A phenylalanine sits at the end of one of this target's helices, a broad, greasy ring in a neighborhood that mixes leucines with charged side chains. The target is an RNA polymerase sigma factor 70 region 4 type 2 domain-containing protein from Flavobacteriales, and the binder was a 63-residue minibinder with three helices. All the structures and outcomes here are model predictions, and none has been checked by experiment.

The target sequence, which may be one domain of the protein: MKDQQKEFLALYESIHESFARFCHARAYGLMDPEDLISESVLKALEKFNQLRDKTAFLSFMFSIAKNIVNSKYRRLKFKGDYNEANAHRIPYEGLDAEMRYDVTVLYEALNQLSTKEKEAIILFEISGFSIKEVAKIQNSGESAVKQRLKRGRENLAKQFKSDQLEHETIGTRSSILMSMFL

The starting binder: MKKSDSELFRELRSLLRELRRRADSGDDDVEELISEIRDLRDQASPEAYTDFTAIVLPFEPFR

Predicted complex (target, then binder):
């Protein structure tokens, strides 16, 4: 058991920071991200002896985290408790009100994407994984991941444009981004 | 010596203000500012990194 724990920790250490970033983004509005991290690590350790190919460790960790999040979502939806108003929101507490709003706007836009598109955006843009790594995690080809990212970004851009009617300064914040997208 | 997440967000606010100022004046030479923003983000804790990214993603070019 201690030898397996040592091997697990060595593998986990190399991805810990990126995995934690994924958990913080993916748990937004749904559960405490530290609970997602700790539950994922505990379940992964329990199942580590079943992982035959250690080169699949990244996919293994993310599959566990995704299952935890999906299970939490199903429980909330089954009880009728899931909605934006009731979801736990845990942005970094050191942010001022304007920056907290910017975080909320992005996550609300992400939540309008399909689960695969949302997760691809989080993995690539927020967690910092390569296209190849995202492809492994999503069990997809690299071309499919690139198309998923493109579609997801286009859908985000549409939502930012739609929000422009309610936020007069959104054009200033987004103008550089929109020109780079086009 | 590592900057605190709070220091990183203060510097981010300053850089975003300058980015907005250049955009308003029609100055599209912003590559250095984007690079500085990325360097700040790379110093952030995992929690701060996700919120940092959420704030800057609309301004970042696609990789």
């Amino acid at each position: 058991m201690k030898d397996q724990q040592k091997e697990f920790l060595a593998l986990y250490e190399s991805i810990h920071e990126s995995f934690a970033r994924f958990c913080h983004a993916r748990a937004y509005g749904l559960m405490d991200p530290e609970d997602l991290i700790s539950e994922s690590v505990l379940k992964a350790l329990e199942k580590f002896n079943q992982l035959r190919d250690k080169t699949a460790f990244l996919s293994f960790m993310f599959s566990i985290a995704k299952n935890i999040v999906n299970s939490k979502y199903r429980r909330l939806k089954f009880k009728g408790d899931y909605n934006e108003a009731n979801a736990h929101r845990i942005p970094y507490e050191g942010l001022d009100a304007e920056m907290r709003y910017d975080v909320t706007v992005l996550y609300e836009a992400l939540n309008q994407l399909s689960t695969k598109e949302k997760e691809a955006i989080i993995l690539f843009e927020i967690s910092g994984f390569s296209i190849k790594e995202v492809a492994k995690i999503q069990n997809s080809g690299e071309s499919a991941v690139k198309q998923r990212l493109k579609r997801g970004r286009e859908n985000l851009a549409k939502q930012f444009k739609s929000d422009q009617l309610e936020h007069e300064t959104i054009g200033t914040r987004s103008s550089i981004l929109m020109s780079m997208f086009l | 010596m590592k900057k605190s997440d709070s220091e990183l967000f203060r510097e981010l606010r300053s850089l975003l203000r300058e980015l907005r100022r250049r955009a308003d004046s029609g100055d599209d030479d912003v590559e250095e500012l984007i690079s500085e923003i990325r360097d700040l983000r790379d110093q952030a804790s995992p929690e701060a990194y996700t919120d940092f990214t959420a704030i800057v993603l609309p301004f970042e070019p696609f990789r």

The model could not place this starting design on the target with confidence. It served as the current lead until a variant outranked it, and every variant was built on the lead of the moment.

D5→K/E47→M/I55→L came out behind in the prediction. It reversed a charge on the binder's first helix, and on the third it removed an acid and reshaped a hydrophobic side chain. With no dependable pose before or after, contacts could not explain the result.

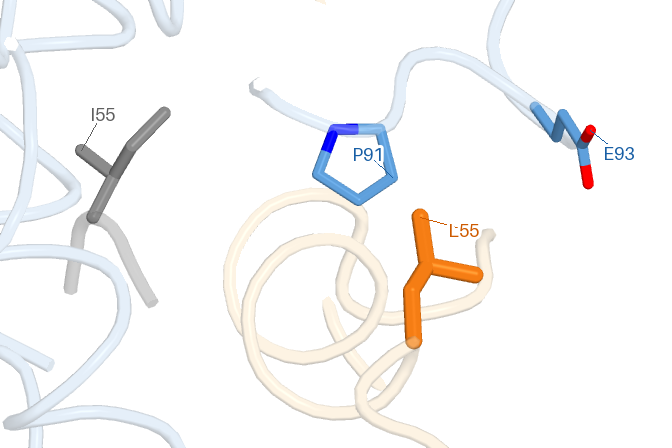
I55→L near target P91 and E93, with the old binder laid onto the new pose, the old side chain in gray, the new one in orange and target residues in blue. Only one of the repeated predictions is pictured each time, with dashes for its possible hydrogen bonds; a bond that most other predictions lack is treated as absent in the text.

D5→E/R20→F/T53→E was inferior by the score. The first helix gained a longer acid and an aromatic ring in place of an arginine, while the third took on a negative charge. The binder's placement remained uncertain, and the mutations were dropped.

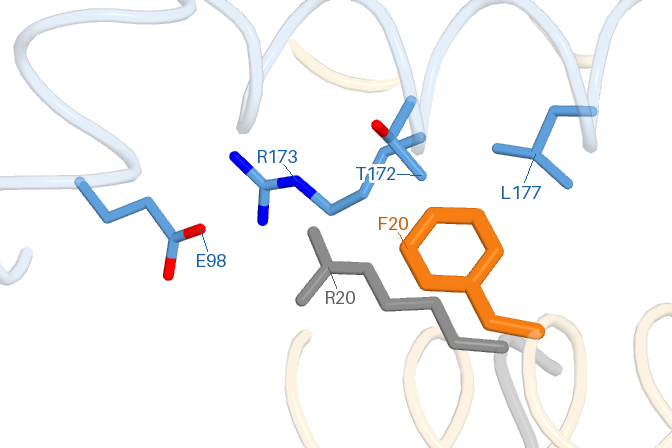
R20→F, with target E98, T172, R173 and L177.

E47→A/A54→N/F62→Y was less likely to bind, by the model. All three mutations lay on the third helix, trimming an acid and adding polar groups at two nonpolar positions. Again there was no trustworthy interface to interpret.

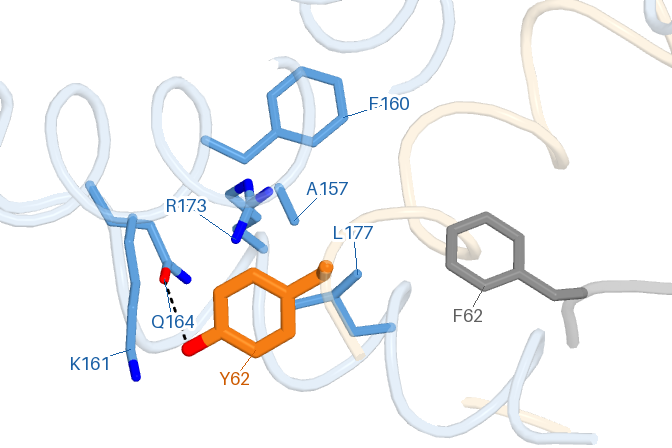
F62→Y near target A157, F160 and K161, with the old binder laid onto the new pose.

D51→M/F62→R was expected to enhance affinity, and it became the current lead. The binder now had a defined pose, with M51 on the third helix resting against target Y92 and V103. Replacing an aspartate, which is costly to bury, may have let that face of the helix meet these hydrophobic residues. Binder R62 lay against target R153, an awkward meeting of positive charges, though neither mutation was tested alone.

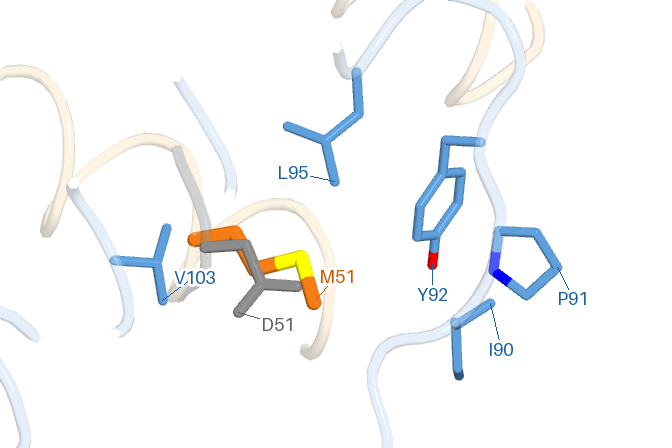
D51→M, with target I90, Y92, L95 and V103.

T50→V/L57→F/R63→H came out behind in the prediction. Binder V50 kept the threonine's contacts with target R21 and I126 and added A25 and Y107. F57, however, left the leucine's place beside target L106 and E125 for L156, and the terminal H63 found no lasting partner. Binder S6, L16 and A54 also lost contacts, so the larger ring may have disturbed the way the binder sat.

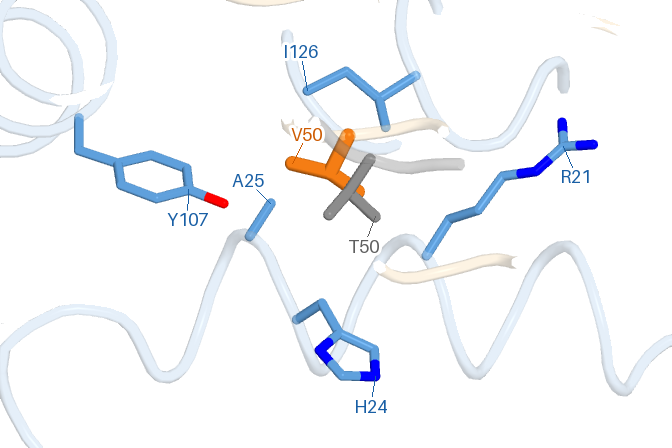
T50→V, with target R21, A25, Y107 and I126.

S6→P/E60→Y was far inferior by the score, and the model could no longer settle on a pose. Binder S6 had formed a hydrogen bond to the backbone of target E93, while E60 had no regular partner. Proline cannot donate that bond and can strain a helix, which is a plausible cause, but the bulky tyrosine may have contributed too.

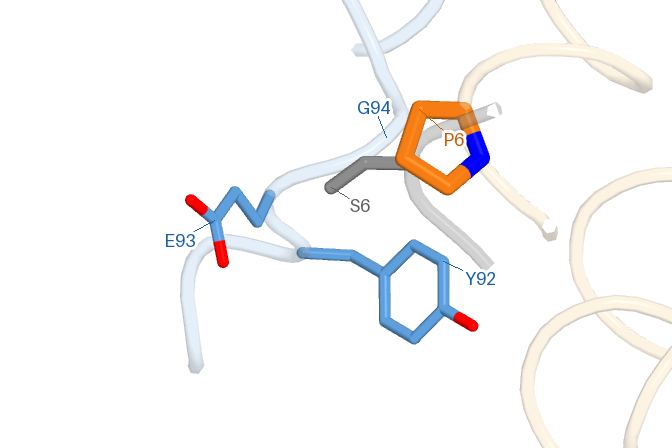
S6→P, with target Y92, E93 and G94.

T50→V/M51→T/P61→L was more likely to bind, by the model, and all three mutations were carried forward. Binder P61 had made no lasting contact, whereas L61 nestled against target R153, L156 and F160, and neighboring P58 now reached F160 as well. Leucine suits both a helix and a greasy patch, so it probably helped. Binder V50 touched target R21, H24, A25 and I126, and the smaller T51 moved from Y92 and V103 to I90 and L95.

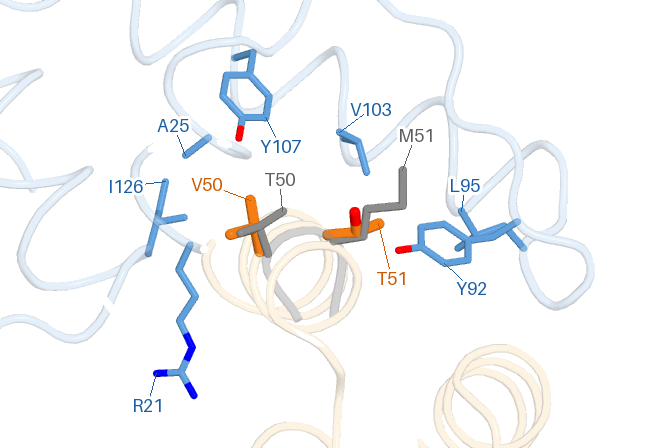
T50→V/M51→T, with target R21, A25, Y92, L95, V103 and I126.

S6→P/R63→H was expected to reduce affinity. Binder S6 had only grazed target E93 and G94 in this lead, and the proline leaned on E93, while position 63 stayed unengaged. The binder moved, separating its D5 from target Y92 and its T51 from I90. Both variants with P6 had now lost ground, suggesting that the first helix tolerated proline poorly.

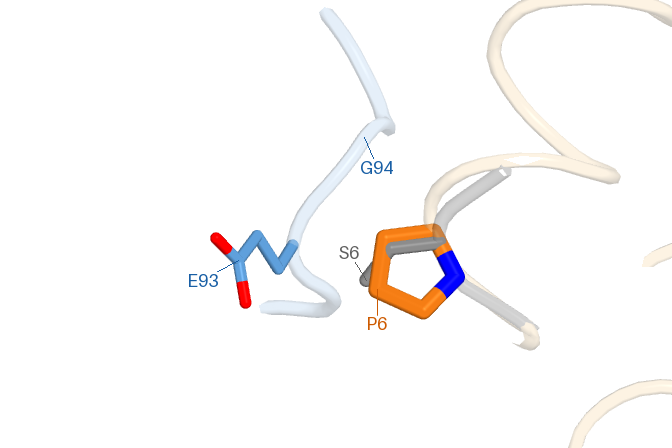
S6→P, with target E93 and G94.

F9→M/P46→T/F59→Y came out about level in the prediction, so the current lead stayed. Binder M9 covered target Y92, G94 and L95 as the phenylalanine had, but missed M99. T46 took over the proline's contacts with target A20 and R21, and position 59 stayed clear of the target. These positions seemed to allow some variety, even though binder E47 lost a hydrogen bond to target Y92 and T51 slipped off I90.

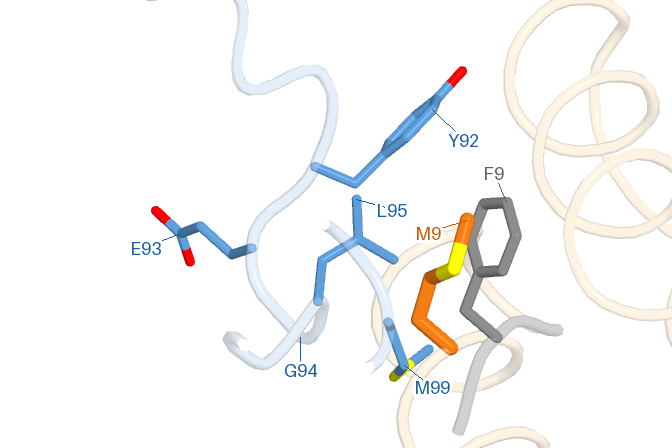
F9→M, with target Y92, G94, L95 and M99.

R41→Y/R62→K was inferior by the score. Binder R62 had been only brushing target F160 and Q164, whereas K62 lay against F160 and formed salt bridges with E98 and D102. Y41, on the second helix, made a new contact with target M180. Yet the binder also shifted, pulling its L12 off target M99 and its I55 off V103. Exposed salt bridges often yield little, and these may not have repaid the lost hydrophobic contacts.

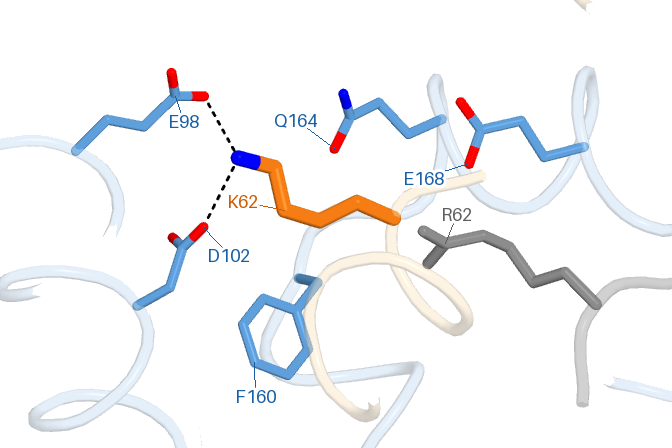
R62→K near target E98, D102 and F160, with the old binder laid onto the new pose.

F9→Y/I55→L/P58→V came out ahead in the prediction and became the current lead. Where binder P58 had touched only target F160, V58 also reached D102 and L106, and it restored a backbone amide to the helix. Y9 kept target G94 and L95 but gave up Y92 and M99, and L55 kept M99 and V103 but left D102.

The binder settled into a new position that engaged its second helix: I34 met target S179, I37 met M180, and R41 formed a hydrogen bond to the backbone of M180. This may have outweighed the contacts lost by binder D5, L12 and E47, but no single mutation can take the credit.

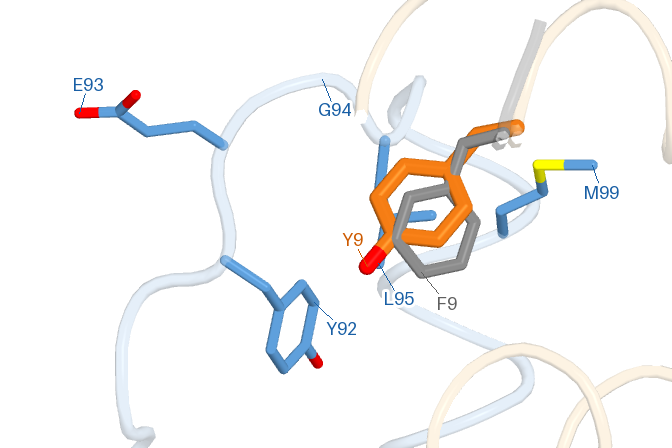
F9→Y, with target Y92, G94, L95 and M99.

Y49→W/L61→R was expected to reduce affinity sharply. Binder L61 had fitted against target L156, A157 and F160. The arginine kept only F160 of these, and although it formed a salt bridge with target E125, it also pressed against the positive R153. A charge seems a poor replacement for leucine in that spot. W49 may have added to the damage, since it kept target R21 and F181 but lost S127, and nearby binder T53 lost its hydrogen bond to the backbone of target I126.

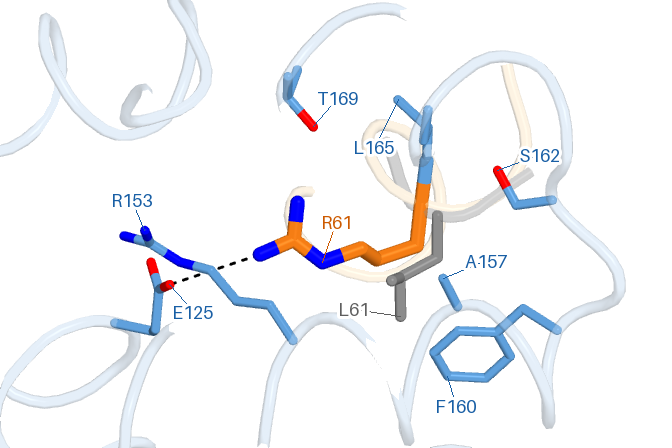
L61→R, with target E125, R153, A157 and F160.

V58→R/E60→L was less likely to bind, by the model. Binder R58 gained a salt bridge with target D102 and still touched F160, but exchanged L106 for V105. L60 lay along target R173, I176 and L177 without the glutamate's hydrogen bond to the I176 backbone, and binder F59 lost hold of I176. Giving up a compact hydrophobic fit at position 58 may have cost more than the new charge pair returned.

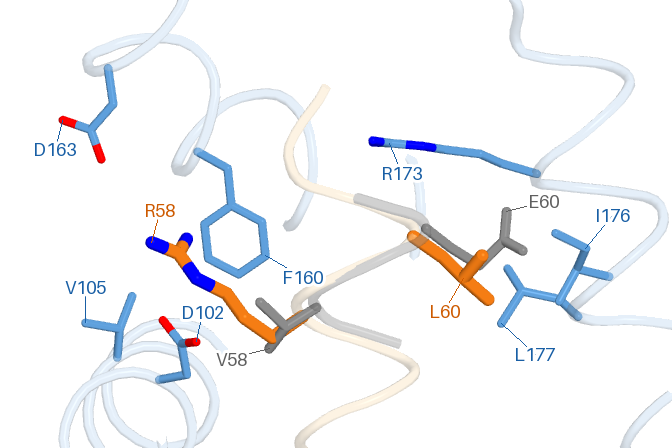
V58→R/E60→L, with target D102, V105, F160, I176 and L177.

L12→H/V50→W/V58→N came out far behind in the prediction. Binder position 12 had no stable contact either way. W50 spread across target H24, A25, Y28, V103, Y107 and I126, while N58 formed a hydrogen bond to the backbone of D102 but lost L106. The binder moved, and its I34, I37 and R41 let go of target S179 and M180. The tryptophan may have acted as a wedge, gaining local contacts while prying the second helix away.

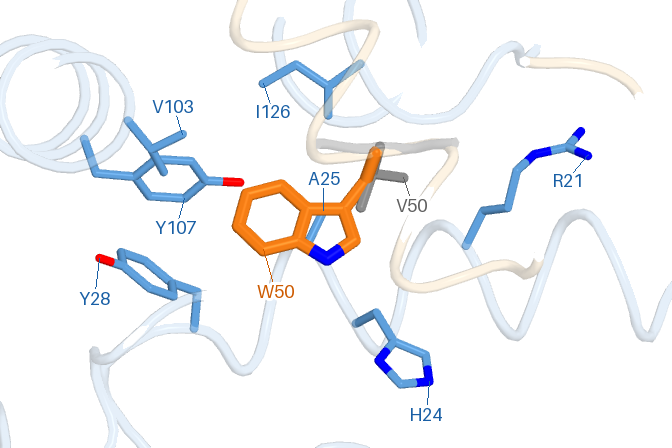
V50→W, with target H24, A25, Y28, Y107 and I126.

Y9→W/E60→V/R63→E was roughly equal by the score and was not kept. Binder W9 added target Y92 to the tyrosine's contacts, and E63 made a backbone hydrogen bond to target R173 where the arginine had only skimmed the surface. V60 touched target R173, I176 and L177, giving up the glutamate's hydrogen bond but also its unfavorable closeness to target E168. An acid was apparently not essential at position 60, at least alongside these other mutations.

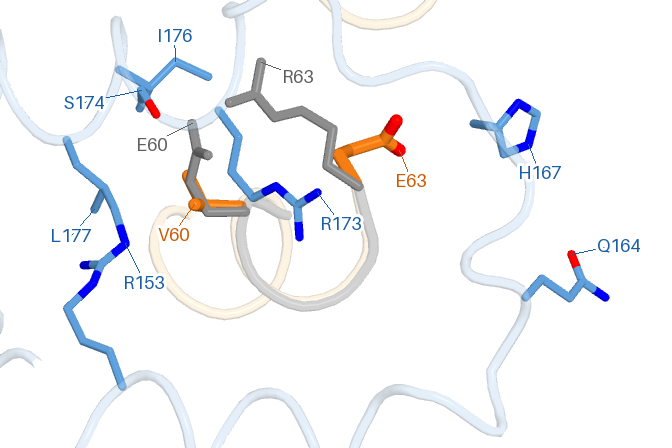
E60→V/R63→E, with target R173, S174, I176 and L177.

A54→V/E60→T/L61→W was much less likely to bind, by the model. Binder A54 had only just reached target L106, whereas V54 pressed against V103, L106 and Y107. W61 kept target L156 and F160 and traded A157 for R153 and L177, while T60 made only glancing contacts. As the binder shifted, its I37 and R41 parted from target M180, and its Y49 from S127. Extra bulk at two inward-facing positions probably kept it from sitting as before.

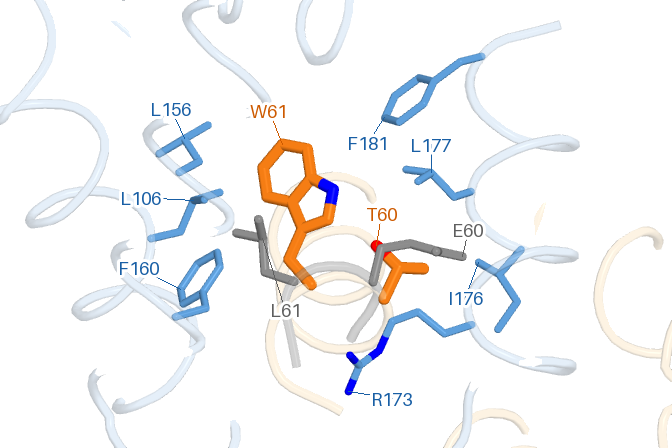
E60→T/L61→W, with target L156, F160, I176 and L177.

R13→K/T53→N/R63→H was superior by the score and became the current lead. Binder K13 left target M99 but formed salt bridges with both D96 and E98, where the arginine had paired with D96 alone. N53 preserved the hydrogen bond to the backbone of target I126 and also reached L177. H63, present earlier in two losing variants, now made a backbone hydrogen bond to target T172.

Unchanged binder residues gained too: Y9 met target M99, and E60 paired with R153 and bonded to the L177 backbone. Binder I34 and Y49 lost contact with target S179 and S127, respectively. The predicted gain may reflect several small improvements in polar pairing.

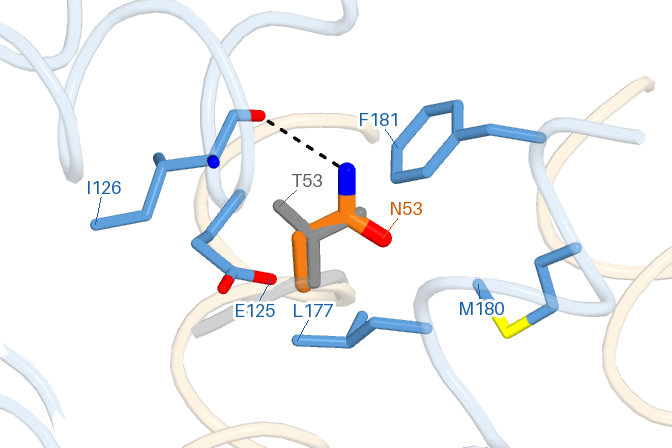
T53→N, with target I126, L177 and M180.

That variant was the best overall, far ahead of the start in the prediction and with a confidently modelled interface. Its sequence: MKKSDSELYRELKSLLRELRRRADSGDDDVEELISEIRDLRDQASPEAYVTFNALVLVFELRH

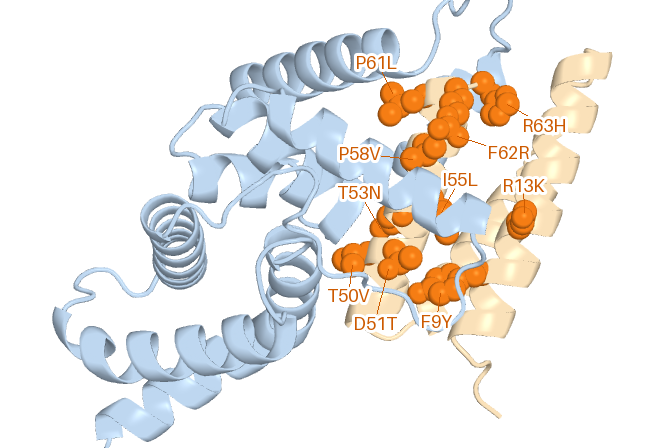
The whole final complex, with the target in pale blue, the binder in pale orange and the side chains that differ from the start as orange spheres.

For this target, the predictions favor a binder whose third helix carries the interface with small to medium hydrophobic side chains. That means leucine at 61 against target L156, A157 and F160, valine at 58 against L106 and F160, and valine at 50 against A25 and I126. Binder L55 and L57 continue this face toward target M99, V103, L106 and L177. The second helix supports it through I37, R38 and R41 around target M180, and the first offers a large, flexible or aromatic side chain at 9 to target G94 and L95.

Polar groups are favored where they have a ready partner: a positive charge at binder 13 for target D96 and E98, arginine at 62 for D102, and a hydrogen-bond donor at 53 for the I126 backbone. Glutamate at 60 can pair with target R153, though that position looked more flexible.

Because the mutations came in groups, the warnings are inferences too. The predictions disfavor proline at binder 6, charged or polar replacements for V58 and L61, and added bulk at 50, 54, 57 or 61. A new salt bridge or a larger contact patch tended to come out behind when it displaced hydrophobic contacts elsewhere.